Client: The target is a Terrabacteria group protein, described as a response regulator with a CheY-like receiver domain and a winged-helix DNA-binding domain. Where does my antibody Fv sit on it?

The target sequence, possibly just one domain: MTKPMKYRDLVRLLKNAGFVFAREGKGDHEVWEHPELSRPVILTQTREISPAVTRIALKAIEQLSKNA

The starting Fv: VH: QVQLVQSGGEVKKPGASVKVSCKASGYSMILDRISWVRQAPGQGLEWMGWILVLVGTTNYEQKFQGRVTMTTDTSTGTAYMELRSLTSDDTAVYYCARDGYDDDRDRYLNAMDVWGQGTTVTVSS VL: DIQLTQSPDSLAVSLGERATINCKSSQSLYSSYYKENLLAWYQQKPGQPPKLLIYWASTRASGVPDRFSGSGSGTDFTLTISSLQAEDVAVYYCQQSYSLLLTFGGGTKVDIK

Consultant: It mainly covers two helical stretches, around Arg12 and Asn16 and from Ile61 to Ser65. Target residues have no prefix, while H: and L: mark the antibody's heavy and light chains, each numbered sequentially. All structures and binding changes here are computed predictions, not observations.

Client: What happens with H:Leu52 to Pro? The leucine rests against Asn16 and Ala17.

Consultant: It gives a large predicted loss, with no reliable pose. Proline probably removes useful packing and may distort CDR-H2. The starting design remains the baseline.

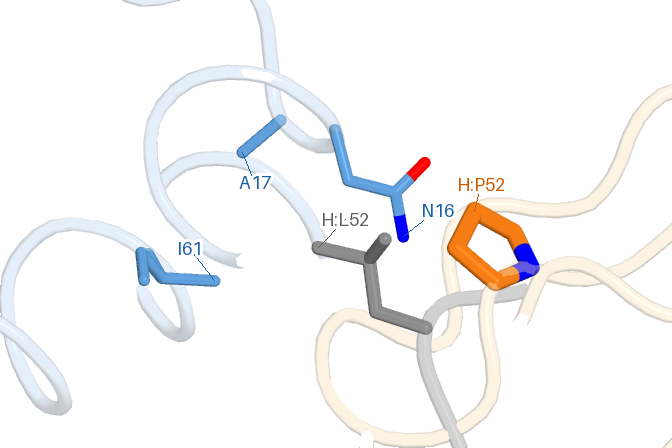
H:Leu52 to Pro near Asn16, Ala17 and Ile61, with the old side chain gray, the new one orange and target residues blue. Here and below, any dashes link polar atoms that lie close in one sampled model; the discussion ignores those that don't recur across predictions.

Client: And H:Arg33 to Gly? The arginine touches Asn16 and hydrogen-bonds to its backbone.

Consultant: That is a predicted loss. The placement is uncertain, but glycine has no side chain to supply either interaction, a likely cause.

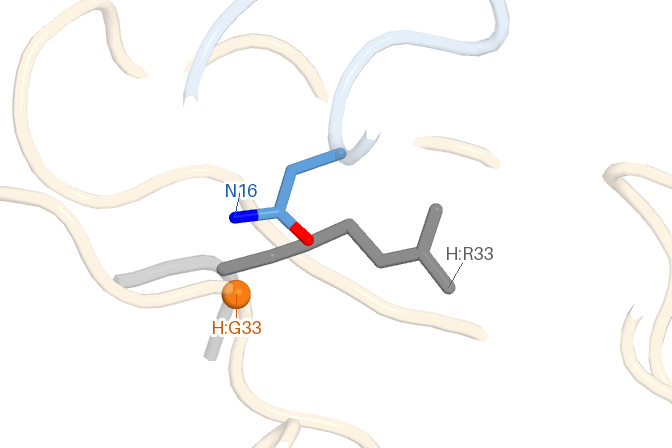
H:Arg33 to Gly beside Asn16.

Client: H:Leu31 lies against Asp9, Arg12 and Leu13, with a backbone hydrogen bond to Asn16. How does H:Leu31 to Arg fare?

Consultant: The predicted loss is large, and no dependable pose emerges. A long, positive side chain may fit poorly beside Arg12 and hydrophobic Leu13.

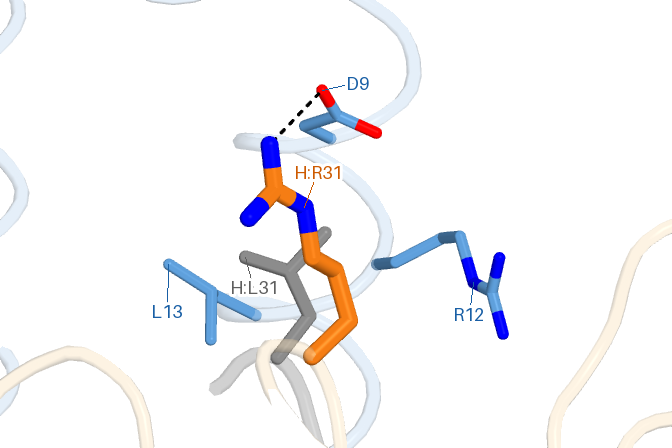
H:Leu31 to Arg near Asp9, Arg12 and Leu13.

Client: Suppose H:Leu31 to Arg comes with H:Tyr108 to Trp, where the tyrosine touches Asn16?

Consultant: Again there is a large predicted loss, with contacts unresolved. The arginine alone could account for it, so tryptophan's effect is unknown.

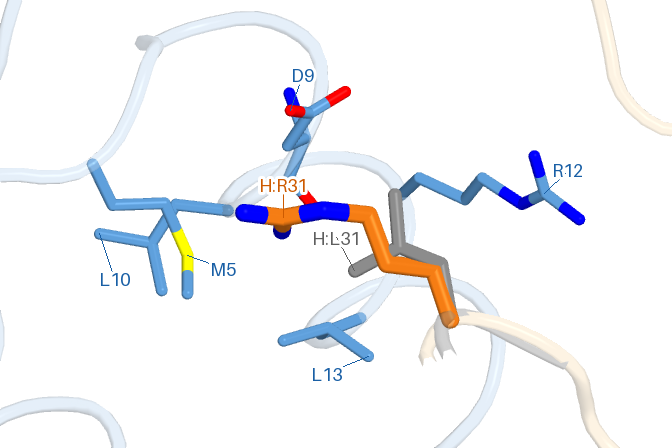
H:Leu31 to Arg, overlaid on the earlier pose, with Met5, Asp9, Leu10, Arg12 and Leu13.

Client: What about H:Leu31 to Phe with H:Asp106 to Leu? That aspartate only grazes Arg8.

Consultant: The pair brings a predicted loss and cannot be placed reliably. The ring may be too bulky for leucine's space, or removing a negative charge near Arg8 may hurt.

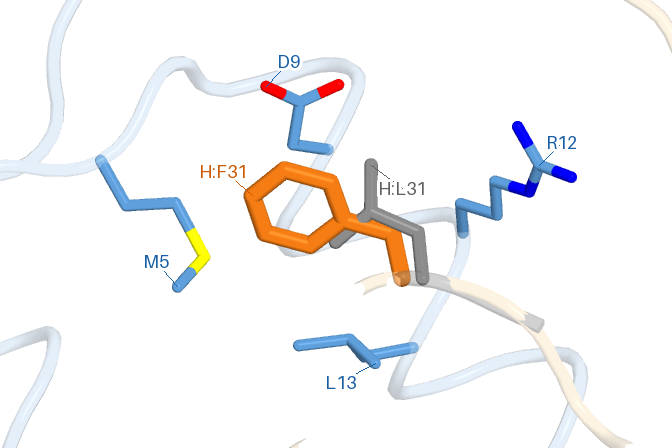
H:Leu31 to Phe among Met5, Asp9, Arg12 and Leu13.

Client: In CDR-L3, L:Leu100 contacts Ala17 and Gly18. What does L:Leu100 to Ala do?

Consultant: It produces a predicted loss. Alanine makes no lasting contact, suggesting that leucine's length is needed to reach these small target residues.

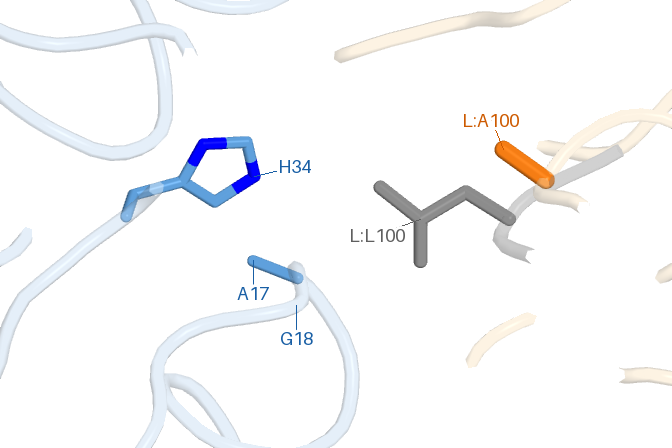
L:Leu100 to Ala near Ala17, Gly18 and His34.

Client: Take H:Leu31 to Pro with H:Thr57 to Val. The threonine hydrogen-bonds to the Ile61 backbone and touches Ile61, Leu64 and Ser65.

Consultant: A large predicted loss follows, without a trustworthy pose. Proline constrains the CDR-H1 backbone and valine lacks threonine's hydroxyl, so either could disrupt a hydrogen bond.

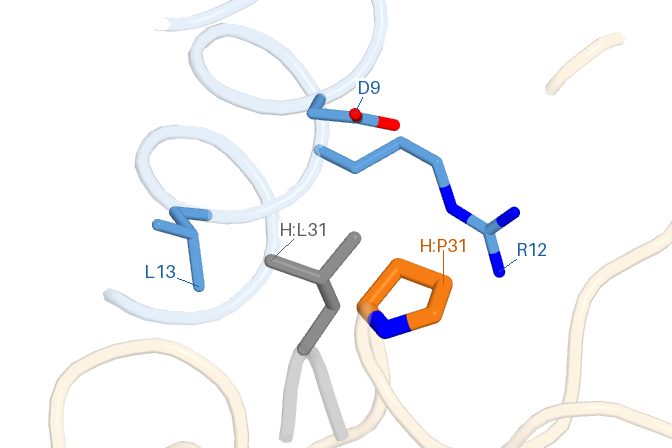
H:Leu31 to Pro beside Asp9, Arg12 and Leu13.

Client: How about H:Tyr108 to Phe, at the CDR-H3 contact with Asn16?

Consultant: This is a predicted gain, and the design becomes the baseline. Phenylalanine meets Arg12 and Lys15 as well as Asn16. Without the hydroxyl, the ring may settle more easily against the hydrocarbon portions of those long side chains.

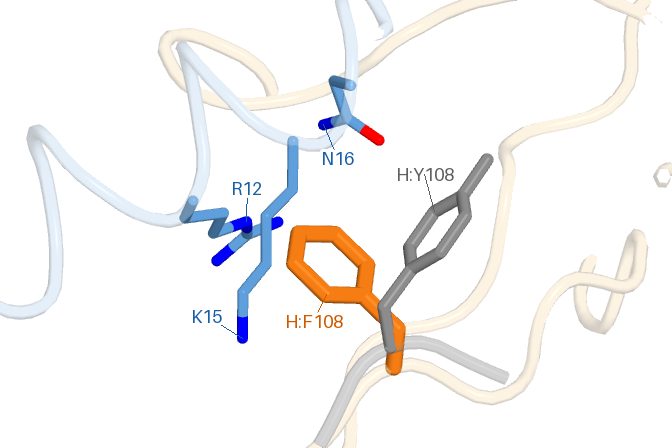
H:Tyr108 to Phe with Arg12, Lys15 and Asn16.

Client: And H:Leu52 to Arg plus L:Leu100 to Phe? Between them, these leucines cover Asn16, Ala17 and Gly18.

Consultant: That design shows a large predicted loss. Its geometry is uncertain, but enlarging both side chains plausibly crowds the surface around Ala17.

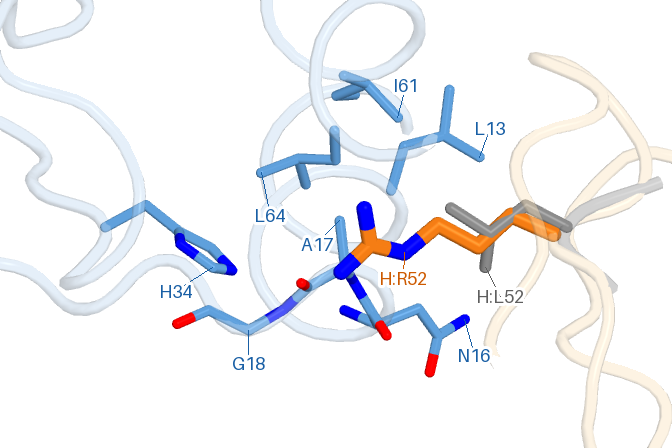
H:Leu52 to Arg, overlaid on the earlier pose, with surroundings including Asn16, Ala17, Gly18 and Ile61.

Client: What does H:Leu52 to Trp do at the Asn16 and Ala17 contact?

Consultant: It causes a large predicted loss and leaves the pose unresolved. Hydrophobicity alone seems insufficient here; leucine's size and shape probably matter.

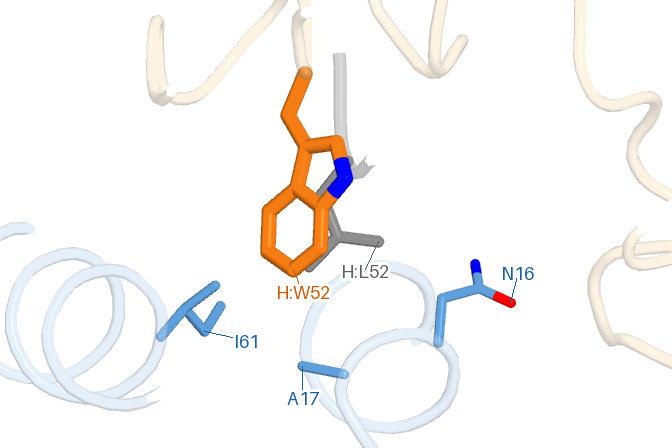
H:Leu52 to Trp near Asn16, Ala17 and Ile61.

Client: Consider H:Leu31 to Val with H:Leu54 to Met. The former leucine contacts Asp9, Arg12 and Leu13, while the latter just brushes Met5 and Leu13.

Consultant: Together they give a predicted loss. Methionine lies against Met5, Leu13 and Leu58. Valine keeps Asp9, Arg12 and the backbone bond to Asn16 but no longer reaches Leu13, which may outweigh methionine's added packing.

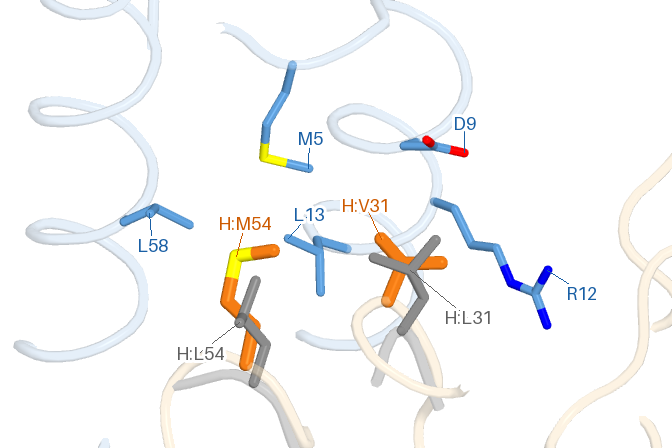
H:Leu31 to Val and H:Leu54 to Met with Met5, Asp9, Arg12, Leu13 and Leu58.

Client: What of L:Tyr33 to Trp with L:Tyr34 to Pro? L:Tyr33 hydrogen-bonds to Lys15 and touches it, Val20, Phe21 and Trp32; L:Tyr34 hardly reaches Lys15.

Consultant: Predicted binding is essentially unchanged, so the baseline stays. Tryptophan gives up the hydrogen bond and Val20 but keeps the other contacts, while proline makes no consistent contact. An aromatic ring may be enough on this patch.

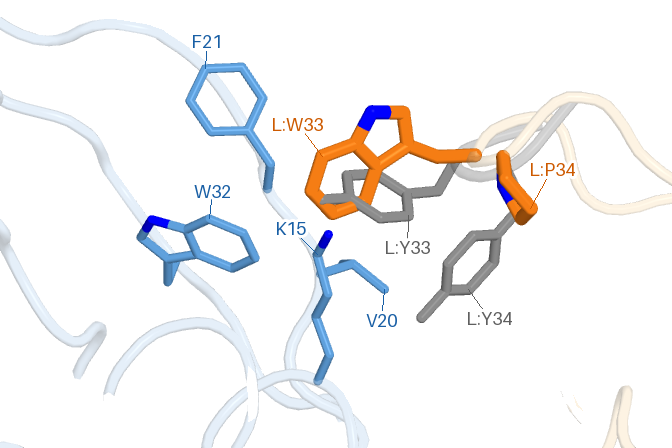
L:Tyr33 to Trp and L:Tyr34 to Pro near Lys15, Val20, Phe21 and Trp32.

Client: And H:Leu52 to His with H:Phe108 to Ala? Both touch Asn16, with the leucine also on Ala17 and the ring on Arg12 and Lys15.

Consultant: Here the predicted loss is large, and the pose shifts. Histidine meets Ala17 and Ile61, and alanine keeps only Lys15. H:Leu54 and H:Thr57 add packing, but H:Asp32 loses its salt bridge to Arg12 and H:Arg33 lets go of Asn16. Disruption around Asn16 is a likely cause, though neither replacement can be singled out.

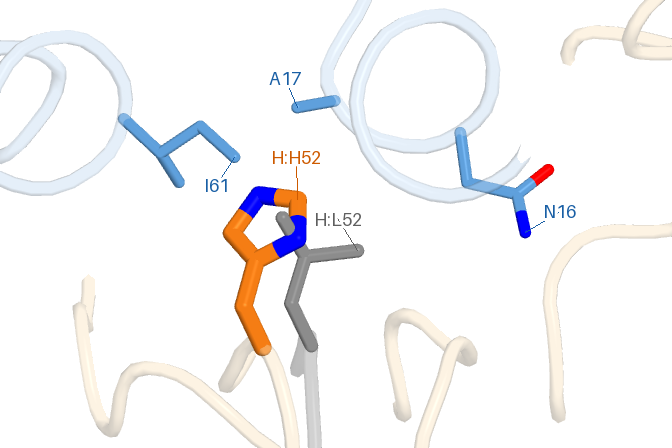
H:Leu52 to His near Asn16, Ala17 and Ile61.

Client: In the baseline, H:Thr57 bonds to the Ile61 backbone and touches Ser65. What about H:Thr57 to Leu?

Consultant: The result is a predicted loss. Leucine contacts Ala17, Leu64 and Ser65 but lacks that hydrogen bond. The H:Thr58 backbone bond to Ser65 and the H:Asp103 salt bridge to Arg8 also disappear. Extra packing apparently cannot repay those polar interactions.

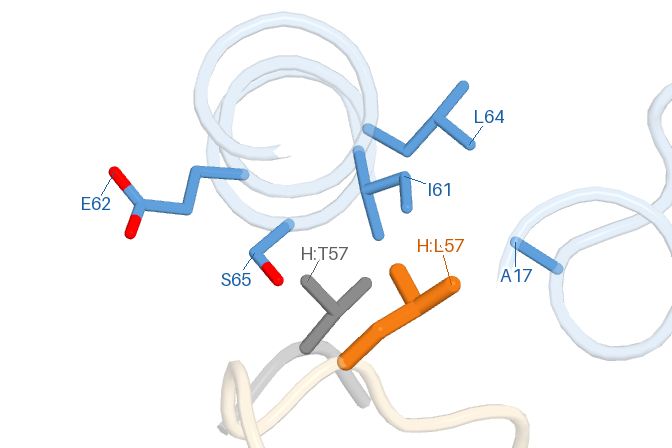
H:Thr57 to Leu with Ala17, Ile61, Glu62, Leu64 and Ser65.

Client: And H:Thr57 to Ser, at those same contacts?

Consultant: It comes out as a large predicted loss. Serine keeps both interactions, although H:Val55 loses Glu62, L:Tyr33 its packing against Lys15, and L:Leu100 its contact with Gly18. Threonine's methyl may steady the arrangement, but the local contacts do not explain so large an effect.

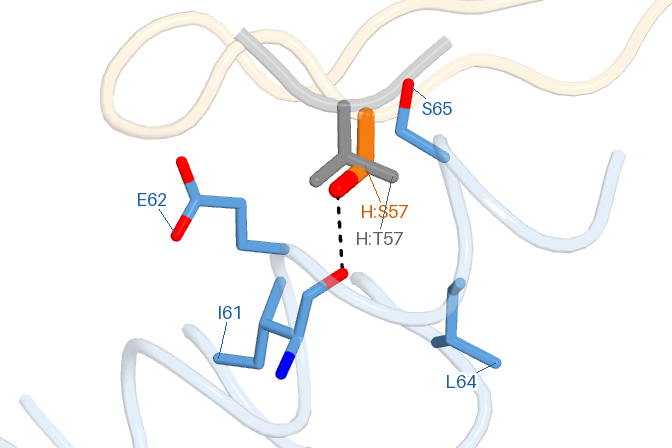
H:Thr57 to Ser with Ile61, Glu62, Leu64 and Ser65.

Client: What does H:Leu52 to Arg do by itself, next to Asn16 and Ala17?

Consultant: A large predicted loss appears even without the light-chain replacement, and no clear pose forms. Like proline, tryptophan and histidine, arginine seems a poor match for a snug aliphatic contact.

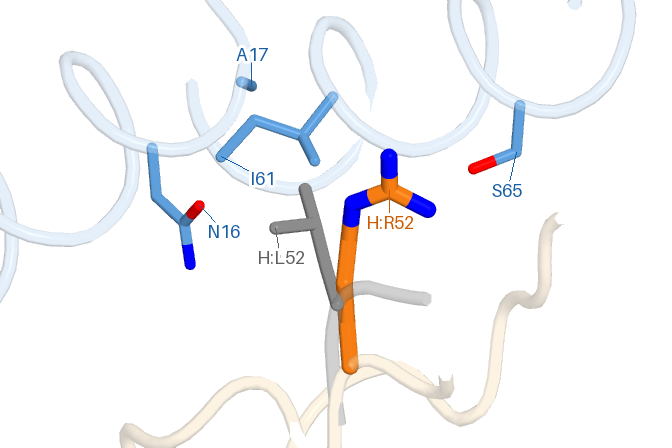
H:Leu52 to Arg near Asn16, Ala17, Ile61 and Ser65.

Client: How about H:Tyr101 to Glu with L:Ser32 to Lys? The tyrosine leans on Arg12, and the serine has no regular target contact.

Consultant: They yield a predicted gain, and both enter the baseline. Glutamate still touches Arg12 and adds a salt bridge to it, while lysine finds no stable partner. The H:Asp103 bridge to Arg8 goes, as does packing of H:Phe108 against Arg12 and L:Tyr33 against Lys15. The new charge pair is a plausible reason for the gain, but neither replacement is assessed alone.

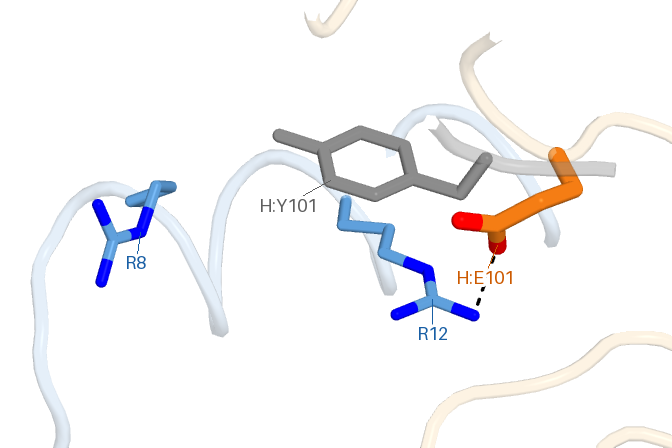
H:Tyr101 to Glu beside Arg8 and Arg12.

Client: And H:Arg33 to Lys, where arginine touches Asn16 and bonds to its backbone?

Consultant: That brings a large predicted loss. Lysine retains both interactions, and only the contact of L:Leu100 with Gly18 disappears. Arginine's broad, flat end may matter, but the contacts leave the size of the loss unexplained.

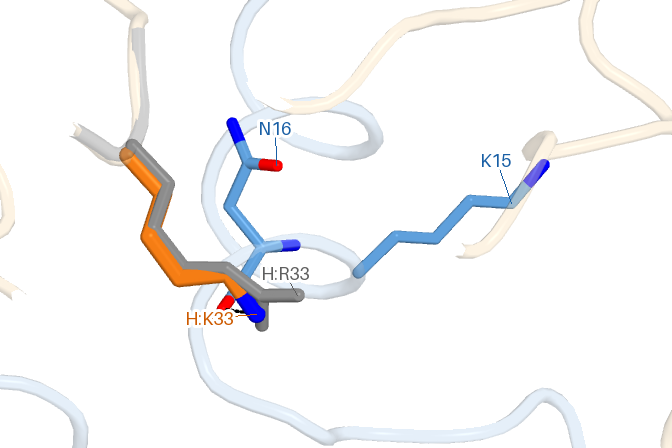
H:Arg33 to Lys beside Lys15 and Asn16.

Client: Which design is best overall?

Consultant: The one carrying H:Tyr108 to Phe, H:Tyr101 to Glu and L:Ser32 to Lys. It shows a large predicted gain over the start, with moderate confidence in its interface.

Its sequence is: VH: QVQLVQSGGEVKKPGASVKVSCKASGYSMILDRISWVRQAPGQGLEWMGWILVLVGTTNYEQKFQGRVTMTTDTSTGTAYMELRSLTSDDTAVYYCARDGEDDDRDRFLNAMDVWGQGTTVTVSS VL: DIQLTQSPDSLAVSLGERATINCKSSQSLYSKYYKENLLAWYQQKPGQPPKLLIYWASTRASGVPDRFSGSGSGTDFTLTISSLQAEDVAVYYCQQSYSLLLTFGGGTKVDIK

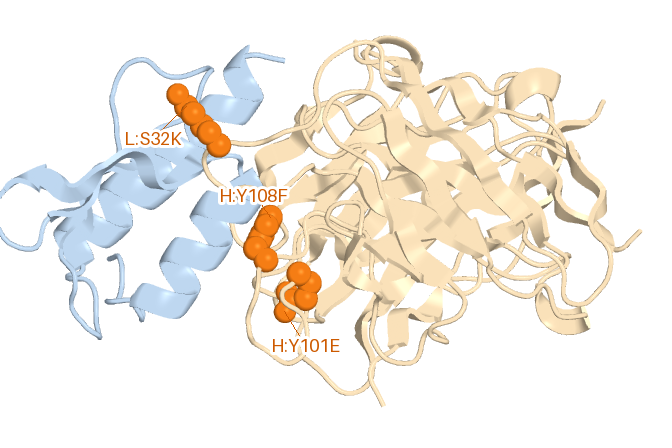
The whole final complex, with the target pale blue, the binder pale orange and side chains that differ from the start as orange spheres.

Client: What does this target want from a binder?

Consultant: The predictions favor closely fitted packing from Arg12 to Gly18: leucines at H:31, H:52 and L:100, and phenylalanine at H:108 against Lys15 and Asn16. They favor H:Arg33 and H:Thr57 for hydrogen bonds to the backbones of Asn16 and Ile61. Acidic H:Asp32 and H:Glu101 pair with Arg12, though the glutamate's support comes only alongside L:Lys32, and L:33 appears to accept tyrosine or tryptophan.

They argue against proline, arginine or bulky rings at H:31 and H:52, and against shortening L:Leu100. Even lysine at H:33 or serine at H:57 is disfavored, despite preserving the hydrogen bond.